# Reading a minibinder's interface with a VRR-NUC domain

The starting design is a 65-residue minibinder that rests two helices against its target, a VRR-NUC domain-containing protein. Helix 1 lies across a largely hydrophobic surface formed by the target's strands, a helix and nearby loops. Helix 3 sits beside one strand and the loop that follows it.

Target sequence: MREAVVENKLRNATKQRGGIALKFTSPGLAGVPDRLIILPGEKYAFVEVKRPGGKTRPIQKIRHQQLRNLGCKVYILDHPDNITDILNEIQAV

Starting design: NPYLILMLIMTPILVKYVNDPNMTFKEYKKRLMEAVKKQSKYFSDKKLAMEDKEFAVKEVEEQIQ

Co-folded model of the target and the binder:
Amino acid sequence: MREAVVENKLRNATKQRGGIALKFTSPGLAGVPDRLIILPGEKYAFVEVKRPGGKTRPIQKIRHQQLRNLGCKVYILDHPDNITDILNEIQAV
Amino acid sequence: NPYLILMLIMTPILVKYVNDPNMTFKEYKKRLMEAVKKQSKYFSDKKLAMEDKEFAVKEVEEQIQ
Repeated sequence: MREAVVENKLRNATKQRGGIALKFTSPGLAGVPDRLIILPGEKYAFVEVKRPGGKTRPIQKIRHQQLRNLGCKVYILDHPDNITDILNEIQAV
Repeated sequence: NPYLILMLIMTPILVKYVNDPNMTFKEYKKRLMEAVKKQSKYFSDKKLAMEDKEFAVKEVEEQIQ
């Protein structure tokens, strides 16, 4: 299963909950998670989308930790079966 | 890193904009520019390129509109 399939499933599931999965790309900042997920009630998290069996690159690990240290939630989504649990966790906060 | 700081400043304002049906895109832009100005010591000697600020504004407009 390709990364784009996992990403499309995440985007659709987010939309079904009344949210948006924004692709946030900065040319000056390597390793940023692929998506900022925003859900109703000012719930949000960063989600790194990977194809099944994909690995987090070293620069991504550094960037994820920087975001977590600043109070942001960062998830790694490497299989569409985990989408519901991740979105539920984002909304539960 | 000024790009990381911009992203972190932008995120809470963007979250409010997406969640508040009464908040206009103009108000989002206003709050973003005010927040960047408040943090100007991180940007004062190495001004964020206007392109990066406009990208943050344009990207939001395209994805939400």

Along binder helix 1, Leu4, Met7, Leu8, Thr11, Leu14, Val15 and Val18 form the main packing face, while Lys16 and Asn19 make polar contacts around target Glu42. From helix 3, Phe55 meets target Thr25, and Gln63 meets target Leu22 and Lys23.

Every structure and binding effect described here is computed, not measured. Each round makes one or two replacements in the parent sequence, meaning the best binder so far.

## Helix 1 and the target loops around it

Round 1 changes Met7 to Leu and Asp52 to Tyr, and there is reason to expect neither stronger nor weaker binding. Leu7 keeps methionine's contacts with target Phe24, Val32 and Phe46 but loses Leu67. Tyr52 lies against target Ser26 and Pro27, where aspartate only grazed the proline. A loss and a gain may cancel, and neither replacement is kept.

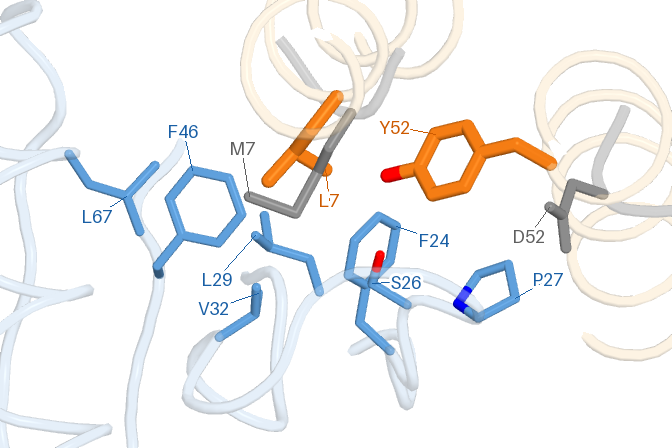
Met7 to Leu and Asp52 to Tyr, with old side chains in gray, new ones in orange, and target residues including Phe24, Pro27 and Phe46 in blue. The close-ups each come from a single predicted structure, whose polar contacts are dashed; only those that persist from model to model count as bonds in the text.

In round 2, the predicted effect of Val15 to Tyr is strongly negative. Valine nestles among target Ile38, Glu42 and Tyr44, whereas the variant cannot be placed reliably on the target. The aromatic ring is probably too large for that space.

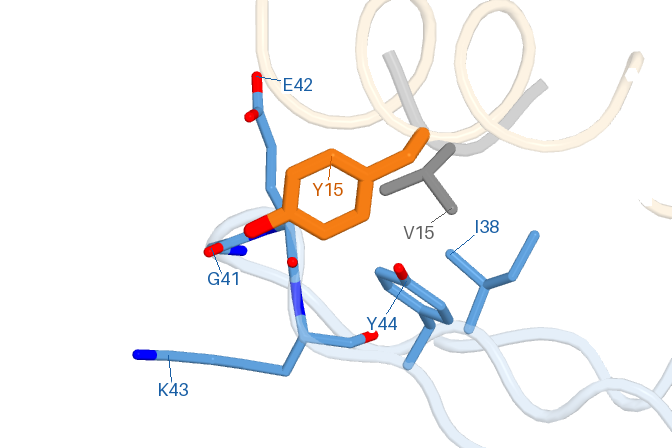
Val15 to Tyr, overlaid on the parent's pose, with target Ile38, Glu42 and Tyr44.

The round 3 binder, with Val15 to Ala, is predicted to underperform the parent sequence. It too lacks a dependable pose. Alanine presumably leaves a gap beside target Ile38 and Tyr44, so the two rounds suggest a site suited to valine's intermediate size.

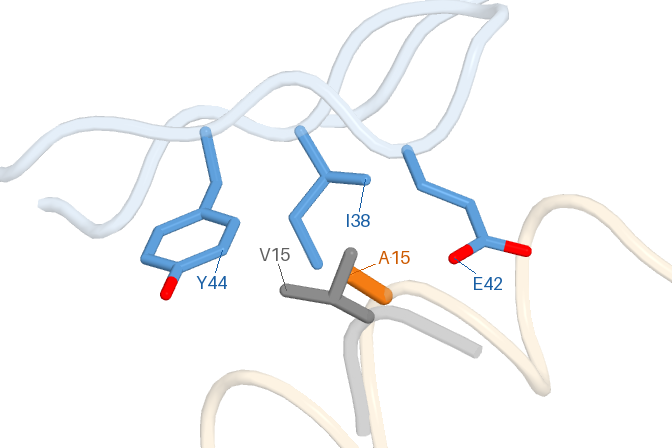
Val15 to Ala beside target Ile38, Glu42 and Tyr44.

Round 4 pairs Asn19 to Ile with Phe55 to Ser, and much weaker binding is expected. No trustworthy pose emerges. Isoleucine's side chain cannot reproduce asparagine's hydrogen bonds to the backbone of target Leu39, Gly41 and Glu42, and serine offers target Thr25 far less surface than phenylalanine. Either could be responsible.

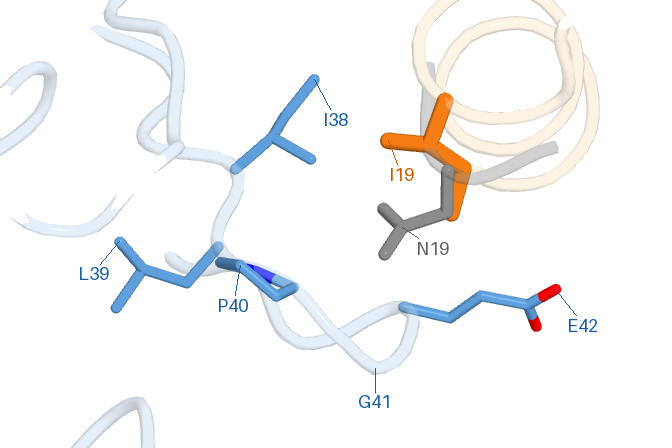
Asn19 to Ile beside target Leu39, Pro40, Gly41 and Glu42.

Round 5 tries Asn19 to Glu, and the computed effect is sharply negative. The binder's placement becomes uncertain. Glutamate lacks asparagine's hydrogen bond donor and would bring a negative charge near target Glu42, both plausible costs.

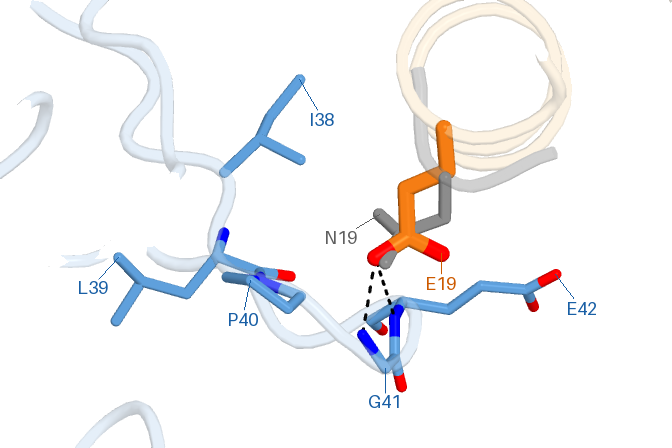
Asn19 to Glu beside target residues Ile38 through Glu42.

With Asn1 to Asp, the round 6 binder is predicted to match the parent sequence. Asparagine only brushes target Gly28 and Leu29, while aspartate forms a salt bridge with target Arg63. An ion pair at a flexible chain end may be worth little, and it is not kept.

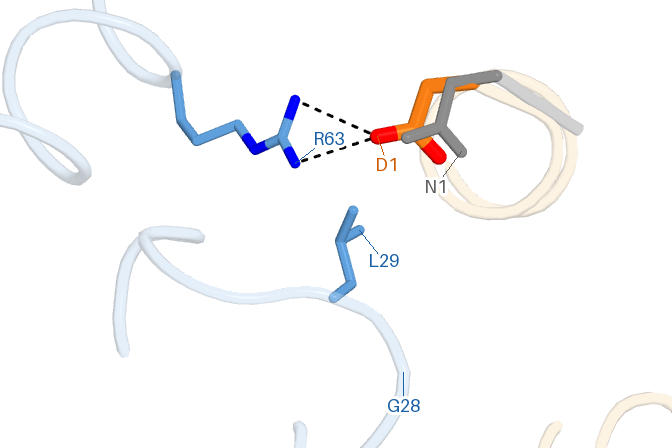
Asn1 to Asp with target Gly28, Leu29 and Arg63.

## The middle of helix 1

In round 7, there is reason to expect that Met10 to Leu makes binding much weaker. Methionine rests against target Phe24, and the variant has no reliable pose. A branched, less flexible side chain may fit poorly, though the contacts cannot confirm this.

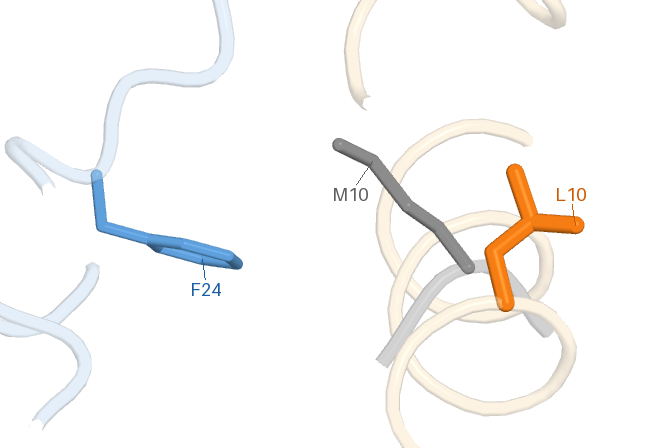
Met10 to Leu beside target Phe24.

Round 8 changes Pro12 to Lys, with a strongly positive predicted effect. Proline makes no steady target contact, and lysine only grazes target Tyr44. Elsewhere, binder Leu4 gains target Leu70, binder Leu8 gains target Phe46, and binder Asp52 hydrogen-bonds to target Ser26, although binder Met10 leaves target Phe24.

Proline lacks the backbone NH that a helix needs for regular hydrogen bonding, so removing it probably lets helix 1 settle better. Lys12 joins the parent sequence.

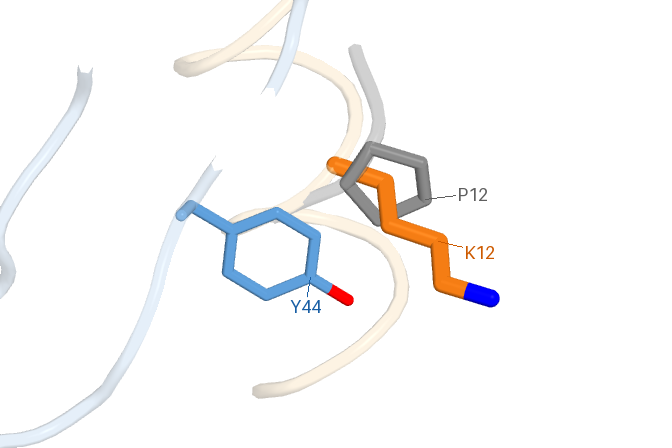
Pro12 to Lys beside target Tyr44.

The round 9 binder, with Lys12 to Leu and Asn19 to Arg, is predicted to fall far below the new parent sequence. It cannot be positioned with confidence. Leucine generally suits helices, while arginine seems too long to copy asparagine's bonds to target Gly41 and Glu42. That makes Arg19 the likelier cause, though it is not isolated.

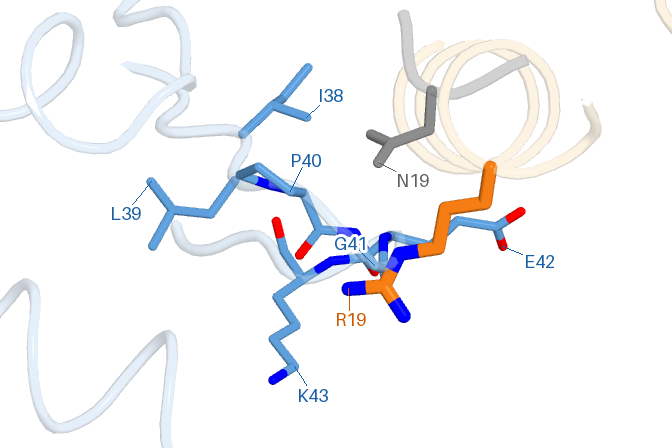
Asn19 to Arg, overlaid on the parent's pose, with target residues Ile38 through Lys43.

## Helix 3 and the loop around target Pro27

Round 10 changes Asp52 to Leu, and much stronger binding is expected. Aspartate hydrogen-bonds to target Ser26 and the backbone of Gly28, whereas leucine packs against target Ser26, Pro27 and Leu29. Binder Glu59 gains a hydrogen bond to the backbone of target Thr25, while binder Tyr3 and Leu4 let go of target Leu29.

Covering this fairly nonpolar loop with a hydrocarbon probably costs less than stripping water from a charge. Leu52 is carried forward.

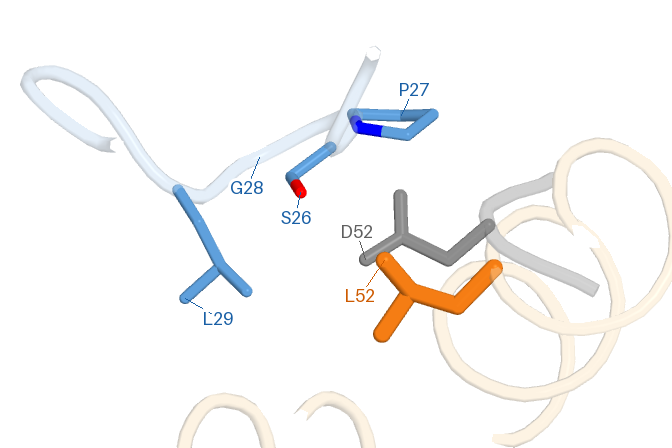
Asp52 to Leu with target Ser26, Pro27, Gly28 and Leu29.

In round 11, the modelled effect of Glu51 to Met is strongly negative. Glutamate leans on target Pro27, but methionine finds no lasting contact, and binder Leu52 loses target Ser26. Extra hydrophobicity seems no help when the side chain misses the target.

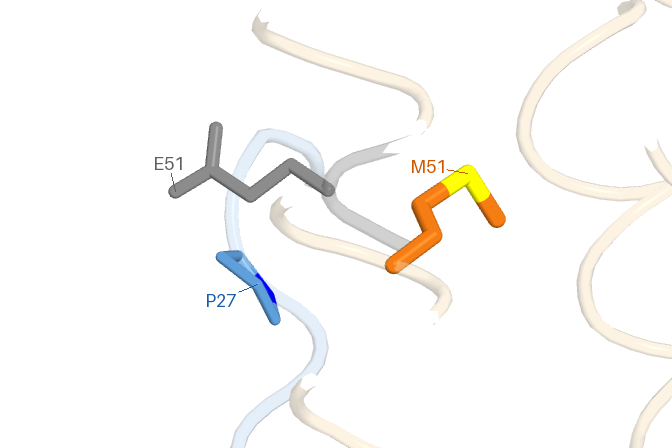
Glu51 to Met beside target Pro27.

## Hydrogen bonds to the target backbone

With Asn19 to Gly and Gln63 to Glu, the round 12 binder is predicted to trail the parent sequence by a wide margin. Glycine gives up the bonds to target Gly41 and Glu42, and binder Lys16 loses its salt bridge. Glu63 touches target Ile20 and Leu22 but drops glutamine's bond to the backbone of target Lys23. Both replacements remove an amide donor, and their costs cannot be separated.

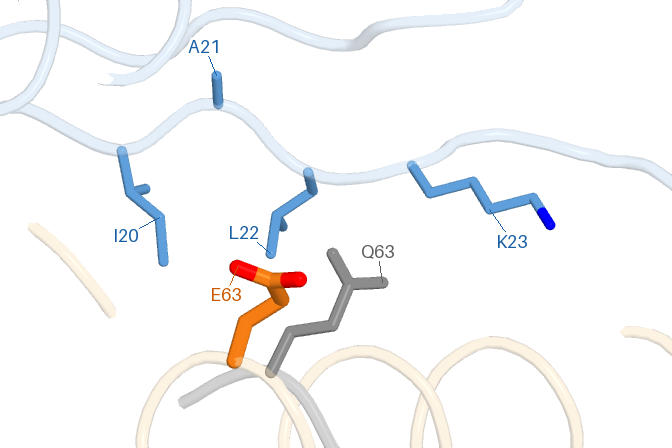
Gln63 to Glu with target Ile20, Leu22 and Lys23.

Round 13 combines Met10 to Leu with Asn19 to Ser, and there is reason to expect weaker binding. Neither side chain at binder position 10 steadily touches the target here. Ser19 still meets target Glu42 but makes no backbone hydrogen bonds, perhaps because it is too short. Binder Thr11, Leu14 and Val18 also lose packing on the target's strands, and either replacement could contribute.

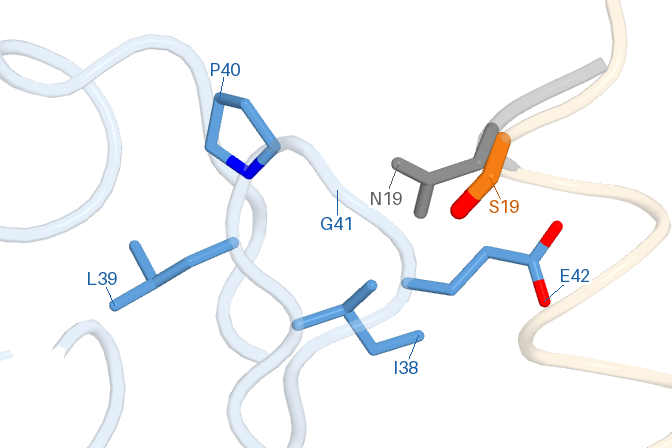
Asn19 to Ser beside target residues Ile38 through Glu42.

## Packing along both helices

Round 14 brings Leu52 to Met and Glu61 to Lys, with a positive predicted effect. Met52 retains only target Pro27 among leucine's partners, and binder position 61 has no steady contact before or after. Helix 1 gains contacts with target Ser26, Tyr44 and Gln66 but loses others with Ile20, Val32 and Leu67. These trades do not clearly explain the gain, and both replacements enter the parent sequence together.

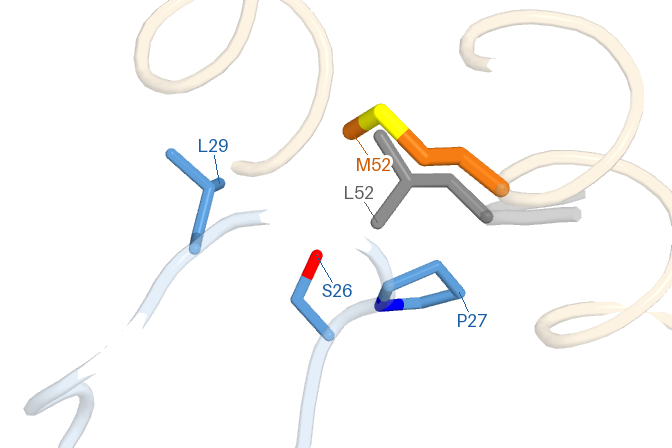
Leu52 to Met with target Ser26, Pro27 and Leu29.

The round 15 binder, with Leu8 to Lys and Ile64 to Trp, greatly underperforms the parent sequence in the prediction. Lys8 hydrogen-bonds to the backbone of target Leu70 but loses leucine's contact with target Phe46. Trp64 meets target Ile20 instead of Leu22, and neighboring binder Gln63 loses its backbone bond. A charge in a hydrophobic patch and a bulky ring beside that bond could each be costly.

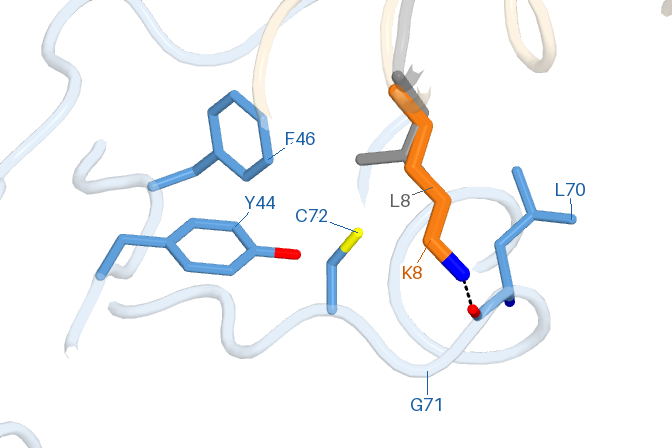
Leu8 to Lys with target Phe46, Leu70 and Cys72.

In round 16, Glu51 to Lys is expected to leave binding about the same. Lysine rests on target Pro27, which glutamate only skims in this parent sequence. Given the methionine result, the position may prefer a long polar side chain of either charge. Glu51 stays.

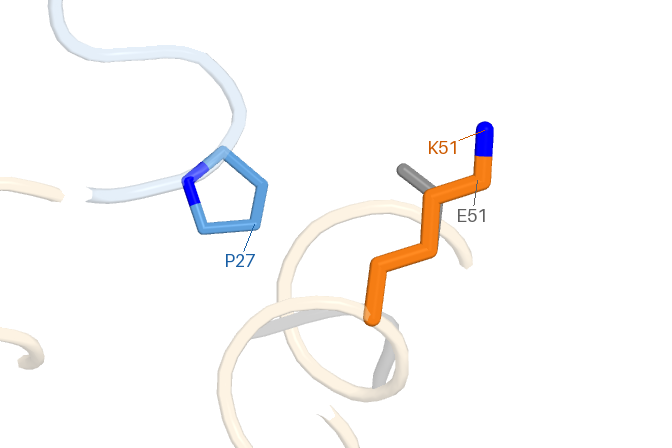
Glu51 to Lys beside target Pro27.

Round 17 pairs Lys16 to Arg with Leu48 to Phe, and the computed effect is negative. Arg16 preserves the salt bridge to target Glu42, and Phe48 covers target Pro27 and Gly28 as leucine does. Helix 1 gains some contacts and loses others, leaving no obvious explanation.

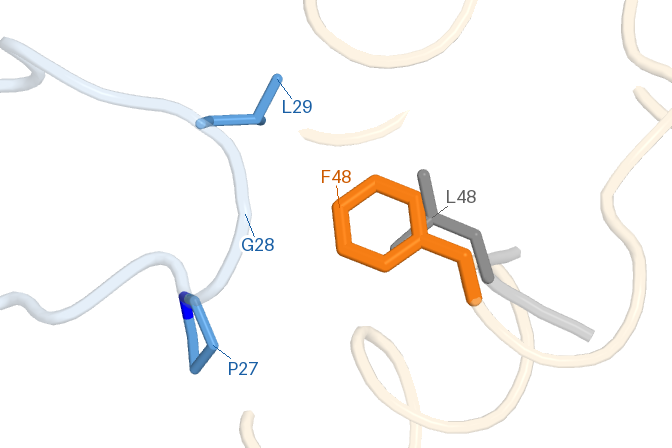
Leu48 to Phe with target Pro27, Gly28 and Leu29.

With Leu48 to His, the round 18 binder is predicted to run level with the parent sequence. Histidine adds a hydrogen bond to the backbone of target Pro27 but loses target Gly28, and binder Met52 slips off the proline. The new bond may simply offset lost packing, and Leu48 stays.

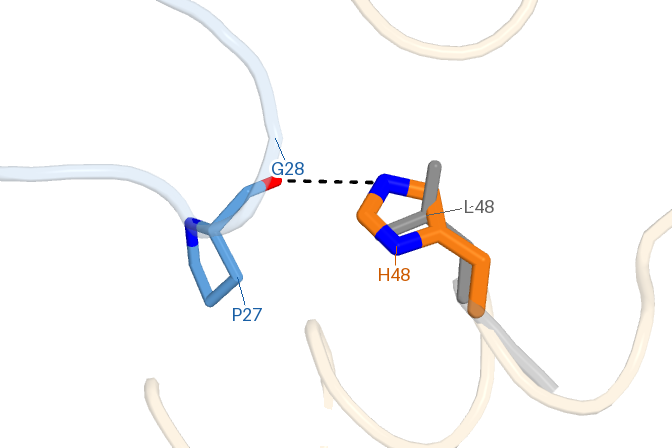
Leu48 to His beside target Pro27 and Gly28.

In round 19, Thr11 to Val is expected to make binding neither stronger nor weaker. Valine keeps target Leu36, Tyr44 and Phe46 and adds Phe24, while binder Lys12 loses target Tyr44. Threonine and valine share a branched shape, which seems to matter more than the hydroxyl. Thr11 stays.

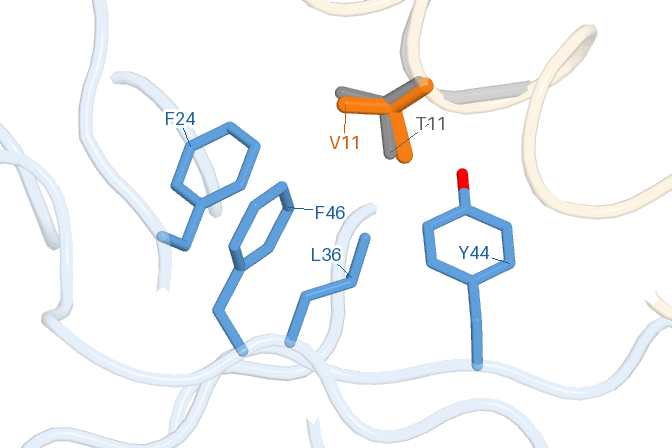
Thr11 to Val with target Phe24, Leu36, Tyr44 and Phe46.

## The whole interface

The best design overall comes from round 14. It differs from the start by Pro12 to Lys, Asp52 to Met and Glu61 to Lys, and is predicted to bind far better, with a confidently modelled interface.

Final design: NPYLILMLIMTKILVKYVNDPNMTFKEYKKRLMEAVKKQSKYFSDKKLAMEMKEFAVKEVKEQIQ

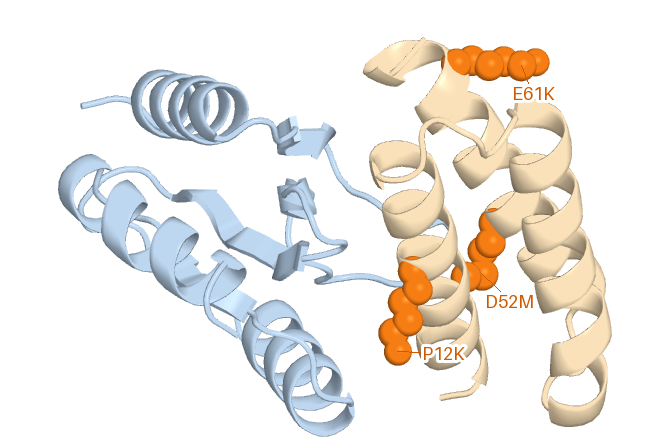
The final complex, with the target in pale blue, the binder in pale orange, and side chains that differ from the start as orange spheres.

The predictions favor a helix 1 with no proline at position 12 and a hydrophobic face. Binder Leu4, Met7 and Leu8 cover the patch around target Phe24, Phe46 and Leu70. Binder position 11 accepts threonine or valine, while position 15 prefers valine to both alanine and tyrosine. Methionine is the safer choice at 10. Binder Lys16 pairs with target Glu42, and binder Asn19 bonds to the nearby target backbone. Every variant replacing that asparagine ranks lower, though only glutamate is tried alone.

On helix 3, the predictions favor leucine or methionine at 52 against target Pro27, supported by binder Phe55 and by leucine or histidine at 48. They prefer glutamate or lysine to methionine at 51, and support keeping binder Gln63 and Ile64 against the target strand at Leu22 and Lys23. Paired replacements suggest, less firmly, avoiding a charge at binder position 8, an acid at 63 and a bulky ring at 64.